Client: What surface of the target does this binder cover?

Consultant: The target is a TonB C-terminal domain-containing protein from Alistipes. The binder, a nanobody, covers a largely helical stretch and a nearby strand. All structures and outcomes here come from modeled complexes, not measurements.

Client: These are the sequences, each numbered sequentially.

Target: MKEDLPFVSAETLPRFQGQDLNGFRKWVQERIAPSKIVPGSGIPGRVVVSFVIDTTGRLTQIRILQSPDRSLSDEVVRVLKQSPRWEPGRQFDRKVPVKFCIPVDFRQRQQPTKQDRNRD

Starting binder: EVQLVESGGGQVETGGSLRLSCQASGSTSSIFFMAWFRQRPGKEREFVATIRISTGSTTYGSSVKGRFTISRDNAKSTVYLQMNSLKPEDTAVYYCYAFAEDYASWGQGTQVTVSS

Predicted complex (target, then binder):
Amino acid sequence: MKEDLPFVSAETLPRFQGQDLNGFRKWVQERIAPSKIVPGSGIPGRVVVSFVIDTTGRLTQIRILQSPDRSLSDEVVRVLKQSPRWEPGRQFDRKVPVKFCIPVDFRQRQQPTKQDRNRD
Amino acid sequence: EVQLVESGGGQVETGGSLRLSCQASGSTSSIFFMAWFRQRPGKEREFVATIRISTGSTTYGSSVKGRFTISRDNAKSTVYLQMNSLKPEDTAVYYCYAFAEDYASWGQGTQVTVSS
Repeated sequence: MKEDLPFVSAETLPRFQGQDLNGFRKWVQERIAPSKIVPGSGIPGRVVVSFVIDTTGRLTQIRILQSPDRSLSDEVVRVLKQSPRWEPGRQFDRKVPVKFCIPVDFRQRQQPTKQDRNRD
Repeated sequence: EVQLVESGGGQVETGGSLRLSCQASGSTSSIFFMAWFRQRPGKEREFVATIRISTGSTTYGSSVKGRFTISRDNAKSTVYLQMNSLKPEDTAVYYCYAFAEDYASWGQGTQVTVSS
């Protein structure tokens, strides 16, 4: 069975608790567990994840597109799986699946240290 | 962007107490949580304590639970770590951390030394 490809744009985009995609991104960031921050992944980086809001409003088809470290992307996936239902997208009065992509930033900025300055 | 400045480190005897401060400045309204990490000699940085800004909810690493308390002062954008019943194994550089909308920030660290 071949499923329809999700839309990347629609007349009416899915809504998350009355909010747009950036509101959802903040909802995700609010739920990141602090104990999952891994200092060794201190290379500046972001997790980039795609997902589909299906015709019933469920968040599905989670795919990690970019990750500085598996522990961070696993945490993002965990939070995404907790998403309540969305209002689905619509095209020509039909509910349609819509694909989204969001970044979650774990980029680090440290104050200068002895190792970040001229070394003896 | 958010800058973090730690203070309050020093030397103390076993069983003693210290209070660390971390003052945040800049775009502080975008912070989701603040936390303390530490790096013991020869070890990787490890989680110590966190406070979630929206709720005030706190979480602690197992080695410090019951001895350390994280708190904050919203008026000054400052987070504190009260460290009681200190042990030599608490000797480390303590780092403040902020997780915000478009970035994470680390402070430069403050040394805590617990002598026998």

Each trial is compared with the best design so far, the incumbent. Does changing binder glutamate 101 to aspartate tighten its hold?

Consultant: Seemingly not; its predicted grip loosens greatly. Glu101, in CDR3, forms salt bridges with target Arg25 and Lys26. Aspartate keeps the charge but yields no reliable pose, perhaps because it is too short.

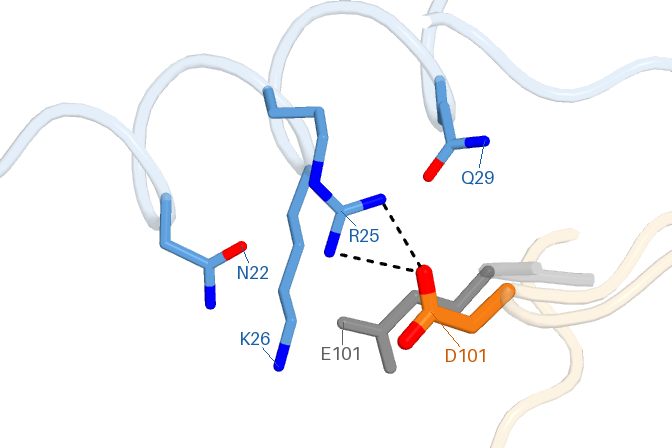
Glutamate 101 to aspartate near target Arg25 and Lys26, with the old side chain gray, the new orange and the target blue. These views use one predicted model apiece and draw its polar contacts as dashes; a bond that most other predictions lack is treated as absent in the text.

Client: Any binding penalty from arginine 52 to proline?

Consultant: Yes, a large predicted penalty. Arg52, in CDR2, hydrogen-bonds to the target backbone at Glu30 and Ile32. Proline cannot donate such bonds, which may explain why no convincing complex emerges.

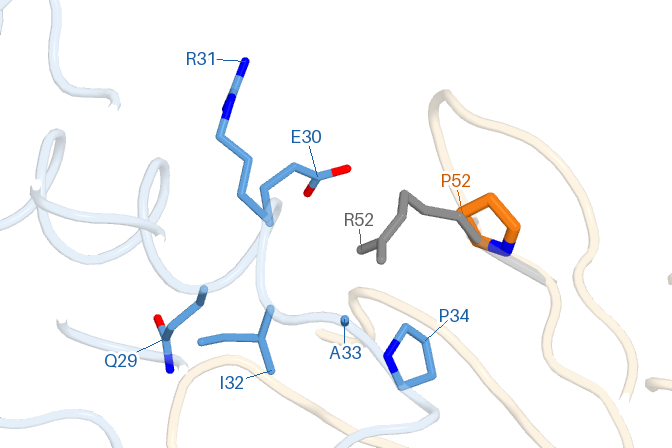
Arginine 52 to proline, overlaid on the earlier pose near target Glu30 and Ile32.

Client: What is your best estimate for serine 54 to tyrosine with phenylalanine 99 to tryptophan?

Consultant: Binding weakens, by this estimate. Ser54 hydrogen-bonds to target Glu30, while Phe99 in CDR3 rests against target Gln29, Ile32 and Phe106. The variant's placement is uncertain, and either larger side chain might crowd the interface.

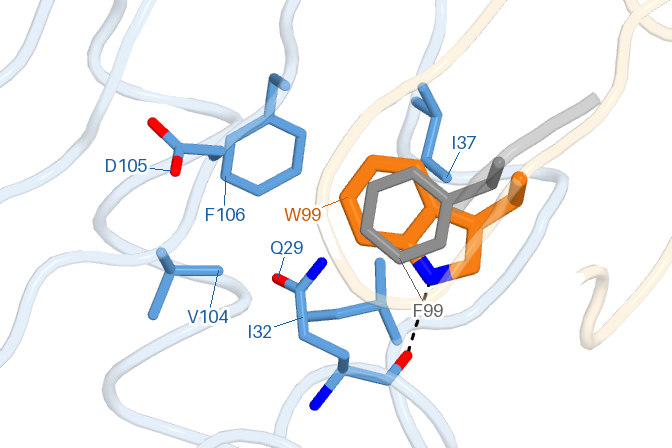
Phenylalanine 99 to tryptophan beside target Gln29, Ile32 and Phe106.

Client: True or false: phenylalanine 33 to leucine with glutamate 101 to leucine makes a weaker binder.

Consultant: True, far weaker in the prediction. Phe33, in CDR1, lies against target Pro34 and Ile37. Losing its ring or Glu101's salt bridges could be responsible, but there is no dependable pose to inspect.

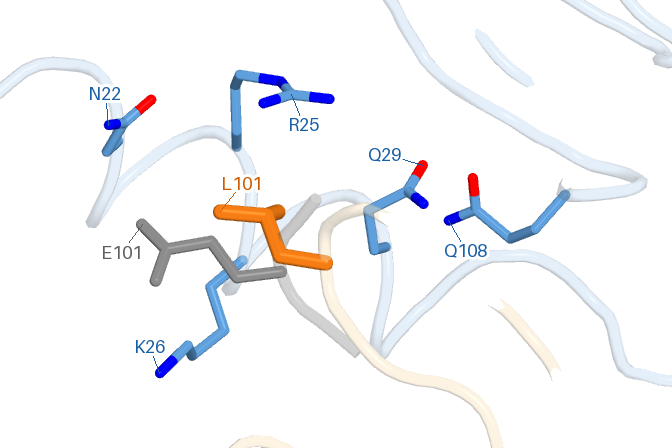
Glutamate 101 to leucine near target Arg25, Lys26 and Gln29.

Client: Does arginine 52 to proline with tyrosine 97 to valine improve or worsen binding?

Consultant: It is predicted to worsen it greatly. Tyr97 touches target Ile37, and the variant has no trustworthy placement. Proline alone already does comparable harm, so this says little about valine.

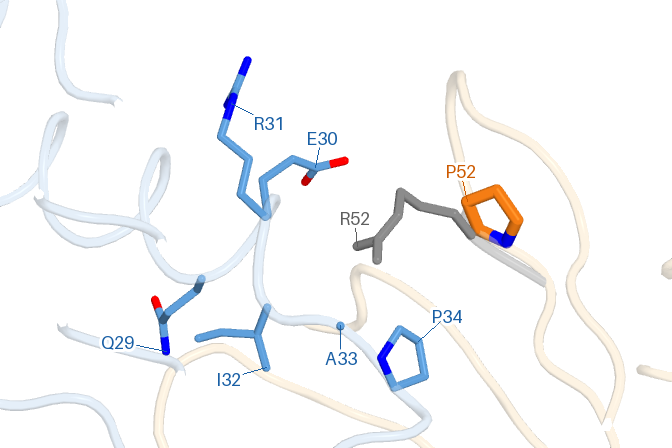
Arginine 52 to proline, superimposed on the earlier pose beside target Glu30 and Ile32.

Client: Does arginine 52 to tyrosine with phenylalanine 99 to tyrosine damage the interface?

Consultant: No, predicted binding benefits, and this becomes the incumbent. Tyr52 keeps the hydrogen bond to target Ile32's backbone, though both Arg52's and Ser54's bonds to Glu30 disappear. Tyr99 retains phenylalanine's packing and adds hydrogen bonds to target Gln29 and the Asp105 backbone. Its hydroxyl plausibly suits this partly polar site, but neither substitution can take sole credit.

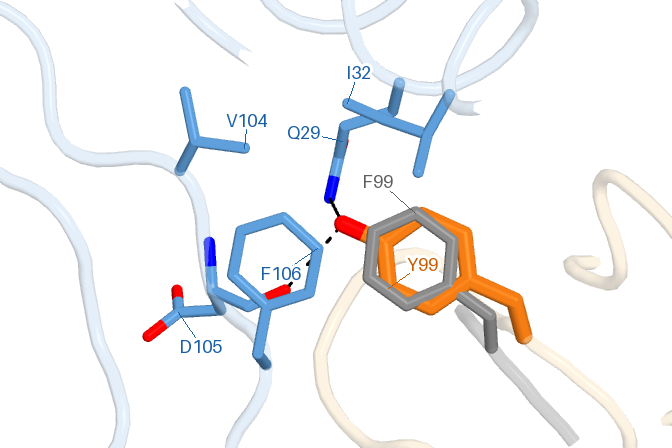
Phenylalanine 99 to tyrosine among target Gln29, Ile32, Asp105 and Phe106.

Client: Does the tyrosine 52 to methionine variant hold on more tightly?

Consultant: Seemingly not; the modeled grip is far looser, with no settled pose. Arginine and tyrosine can both donate a side-chain hydrogen bond to target Ile32's backbone. Methionine and proline cannot, suggesting that this bond matters.

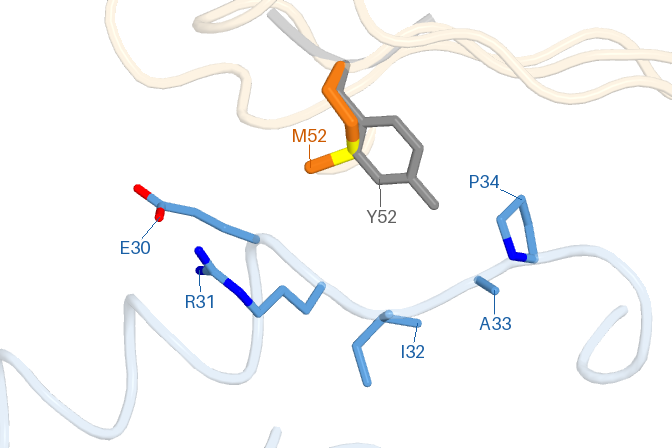
Tyrosine 52 to methionine, placed on the earlier pose near target Glu30 and Ile32.

Client: Any penalty from tyrosine 103 to tryptophan?

Consultant: None predicted, and no bonus either, so Tyr103 stays. This CDR3 residue leans on target Arg109, and tryptophan also reaches Arg107 and Gln108. Broader contact here apparently adds little.

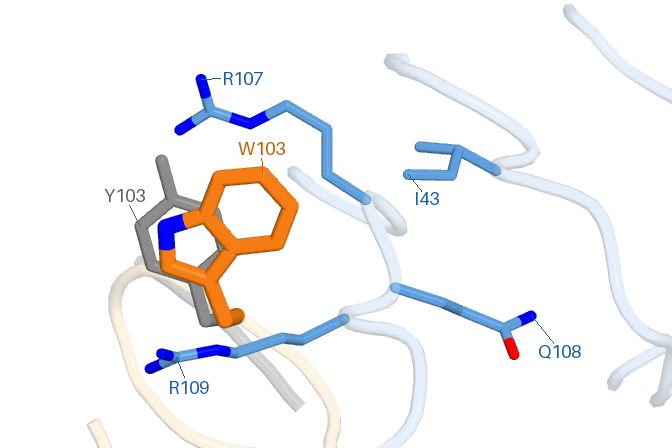
Tyrosine 103 to tryptophan alongside target Arg107, Gln108 and Arg109.

Client: How would you estimate phenylalanine 32 to aspartate with tyrosine 99 to alanine?

Consultant: Computed binding weakens sharply. Phe32, in CDR1, covers target Lys26, Gln29 and Glu30; aspartate would bring a negative charge near that glutamate. Alanine removes Tyr99's ring and hydroxyl. Either could explain the lack of a credible pose.

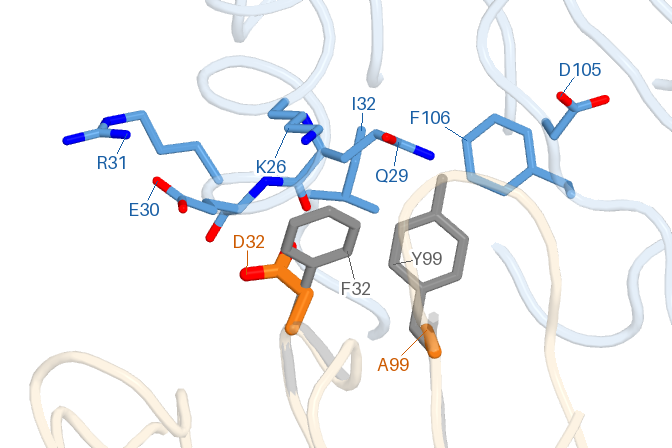
Phenylalanine 32 to aspartate and tyrosine 99 to alanine, overlaid on the earlier pose near target Gln29, Glu30 and Phe106.

Client: True or false: threonine 50 to tryptophan with alanine 104 to histidine weakens binding.

Consultant: True, and the predicted loss is large. Thr50, in CDR2, touches target Pro34, while Ala104, in CDR3, pairs backbone to backbone with target Arg107 and Arg109. Added bulk might disturb either contact, but the modeled arrangement is too uncertain to tell.

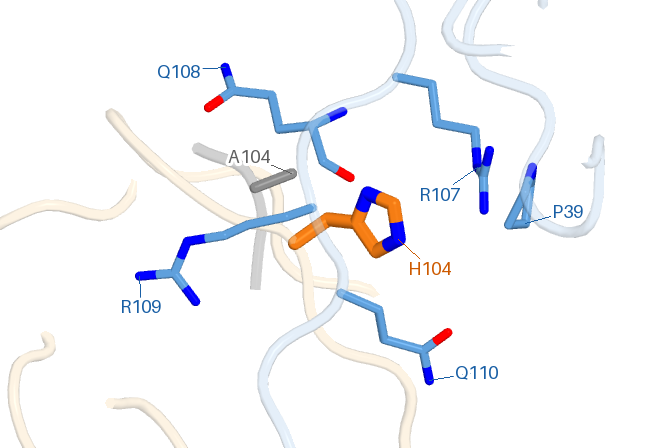
Alanine 104 to histidine near target Arg107, Gln108 and Arg109.

Client: Is binding better or worse with phenylalanine 33 to histidine and tyrosine 99 to arginine?

Consultant: Far worse, as modeled, and no clear pose emerges. Phe33 now sits against target Ile32 and Pro34, and Tyr99 also meets Ile32 and Phe106. These nonpolar surfaces probably suit the existing rings better than more polar replacements.

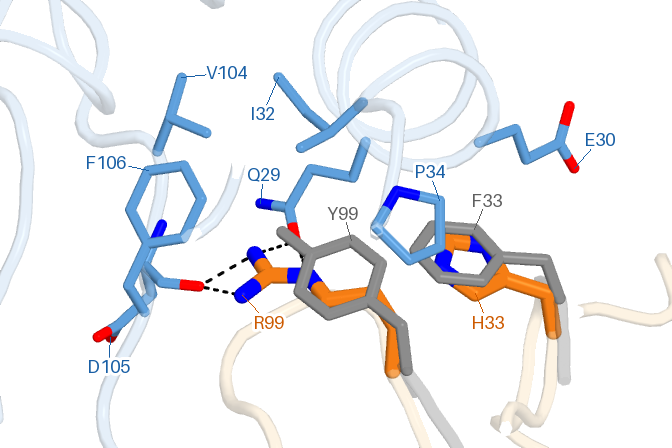
Phenylalanine 33 to histidine and tyrosine 99 to arginine near target Ile32, Pro34 and Phe106.

Client: Would aspartate 102 to histidine harm the interface?

Consultant: No, binding is expected to benefit, making this the incumbent. Asp102, in CDR3, only grazes target Arg25, Asp105 and Arg107. Histidine brushes the last two, and binder Glu101 gains packing against Arg25. Those contacts explain little, though removing a negative charge near Asp105 may help.

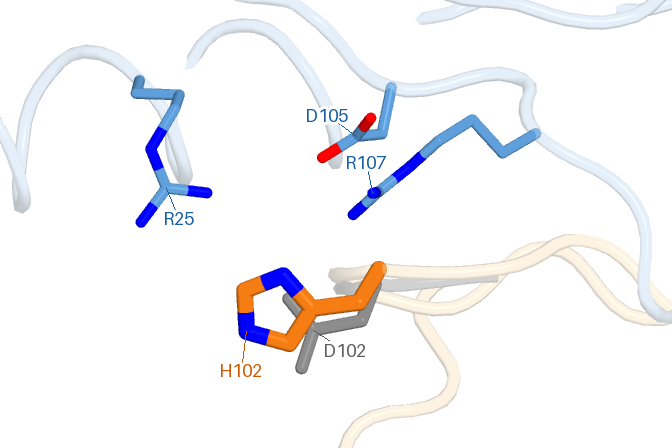
Aspartate 102 to histidine near target Arg25, Asp105 and Arg107.

Client: Does tyrosine 52 to leucine with tyrosine 97 to histidine give a tighter hold?

Consultant: Seemingly not; the predicted hold is much weaker, without a reliable pose. Tyr97 has no consistent target contact in the incumbent, whereas Tyr52 touches target Glu30 and bonds to Ile32's backbone. Leucine's inability to make that bond is the likelier cause, though it isn't isolated.

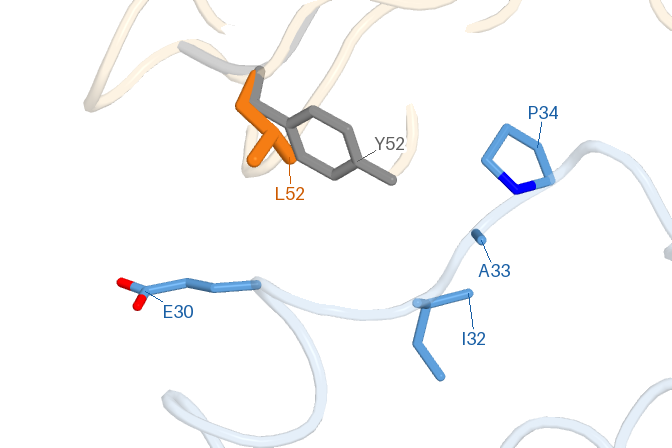
Tyrosine 52 to leucine, set on the earlier pose beside target Glu30 and Ile32.

Client: Any penalty from histidine 102 to asparagine with alanine 104 to leucine?

Consultant: None; it's a predicted bonus, and the pair is carried forward. Where histidine made only glancing contact, Asn102 hydrogen-bonds to target Gln29, rests on Asp105 and pairs backbones with Arg107. Leu104 keeps alanine's backbone bond to Arg107, loses the one to Arg109, and adds nonpolar packing against Ile37 and Phe106.

The pose also shifts: binder Ala35 and Tyr97 gain contact with target Pro34, binder Phe47 loses it, and framework Phe37 moves from target Pro39 to Val38. The gain could come from either substitution or both.

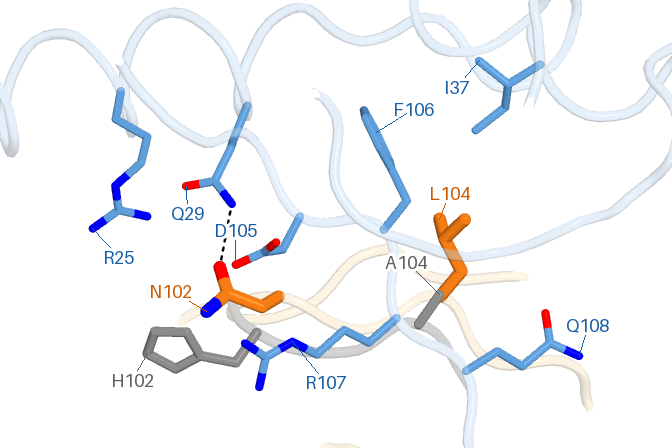
Histidine 102 to asparagine and alanine 104 to leucine among target Gln29, Ile37, Asp105, Phe106 and Arg107.

Client: Does alanine 35 to valine strengthen, weaken or preserve binding?

Consultant: Weakens, by this estimate. Both side chains touch target Pro34 from CDR1, but valine shifts the pose. Binder Phe37 trades Pro34 and Val38 for Pro39, and Tyr52 loses its bond to Ile32. Binder Val2 and Arg45 gain hydrogen bonds, apparently without compensating. There may be room here only for a small residue.

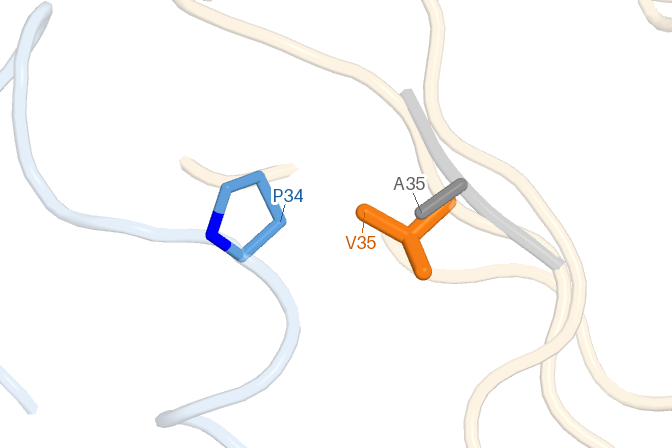
Alanine 35 to valine beside target Pro34, with the old binder laid onto the new pose.

Client: True or false: phenylalanine 32 to tyrosine with phenylalanine 33 to isoleucine makes a weaker binder.

Consultant: True, much weaker in the prediction. Phe32 contacts target Gln29 and Glu30, and Phe33 contacts Ile32 and Pro34. The variant finds no convincing placement. Every replacement of Phe33 accompanies a loss, hinting that its ring matters, but each comes with a second substitution.

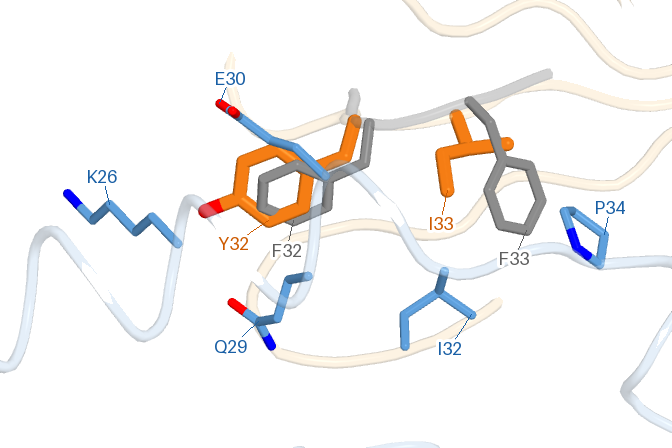
Phenylalanine 32 to tyrosine and phenylalanine 33 to isoleucine near target Gln29, Glu30, Ile32 and Pro34.

Client: Which design comes out best overall?

Consultant: The one carrying Tyr52, Tyr99, Asn102 and Leu104. It has a confidently modeled interface and is predicted to bind far better than the start.

Final binder: EVQLVESGGGQVETGGSLRLSCQASGSTSSIFFMAWFRQRPGKEREFVATIYISTGSTTYGSSVKGRFTISRDNAKSTVYLQMNSLKPEDTAVYYCYAYAENYLSWGQGTQVTVSS

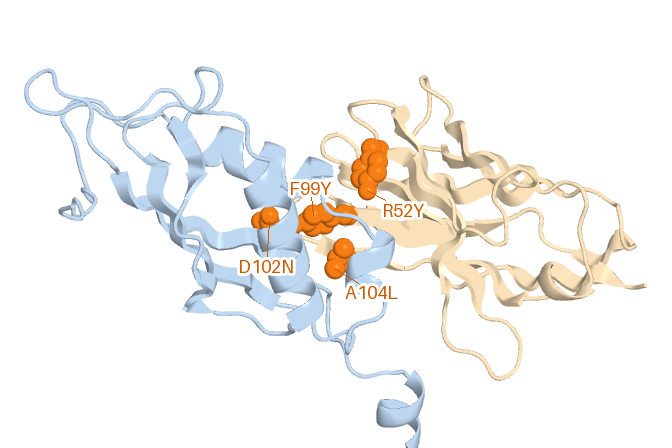
The final complex, with the target pale blue, the binder pale orange and side chains differing from the start as orange spheres.

Client: What does this target want from a binder?

Consultant: The predictions favor nonpolar packing supported by hydrogen bonds to the target's backbone. Binder position 52 appears to need a long donor, such as tyrosine, reaching target Ile32. Tyrosine at 99 bridges the helical stretch and the strand. Uncharged, polar asparagine at 102 and nonpolar leucine at 104 are favored together, pairing with target Arg107's backbone while leucine covers Ile37 and Phe106.

They also favor keeping binder Ala35 small against target Pro34, retaining Glu101 although its salt bridges are absent from the final model, and, less certainly, keeping Phe32 and Phe33. They argue against proline or methionine at 52, aspartate at 101 or 102, and valine at 35, and show no reward for a larger ring at 103.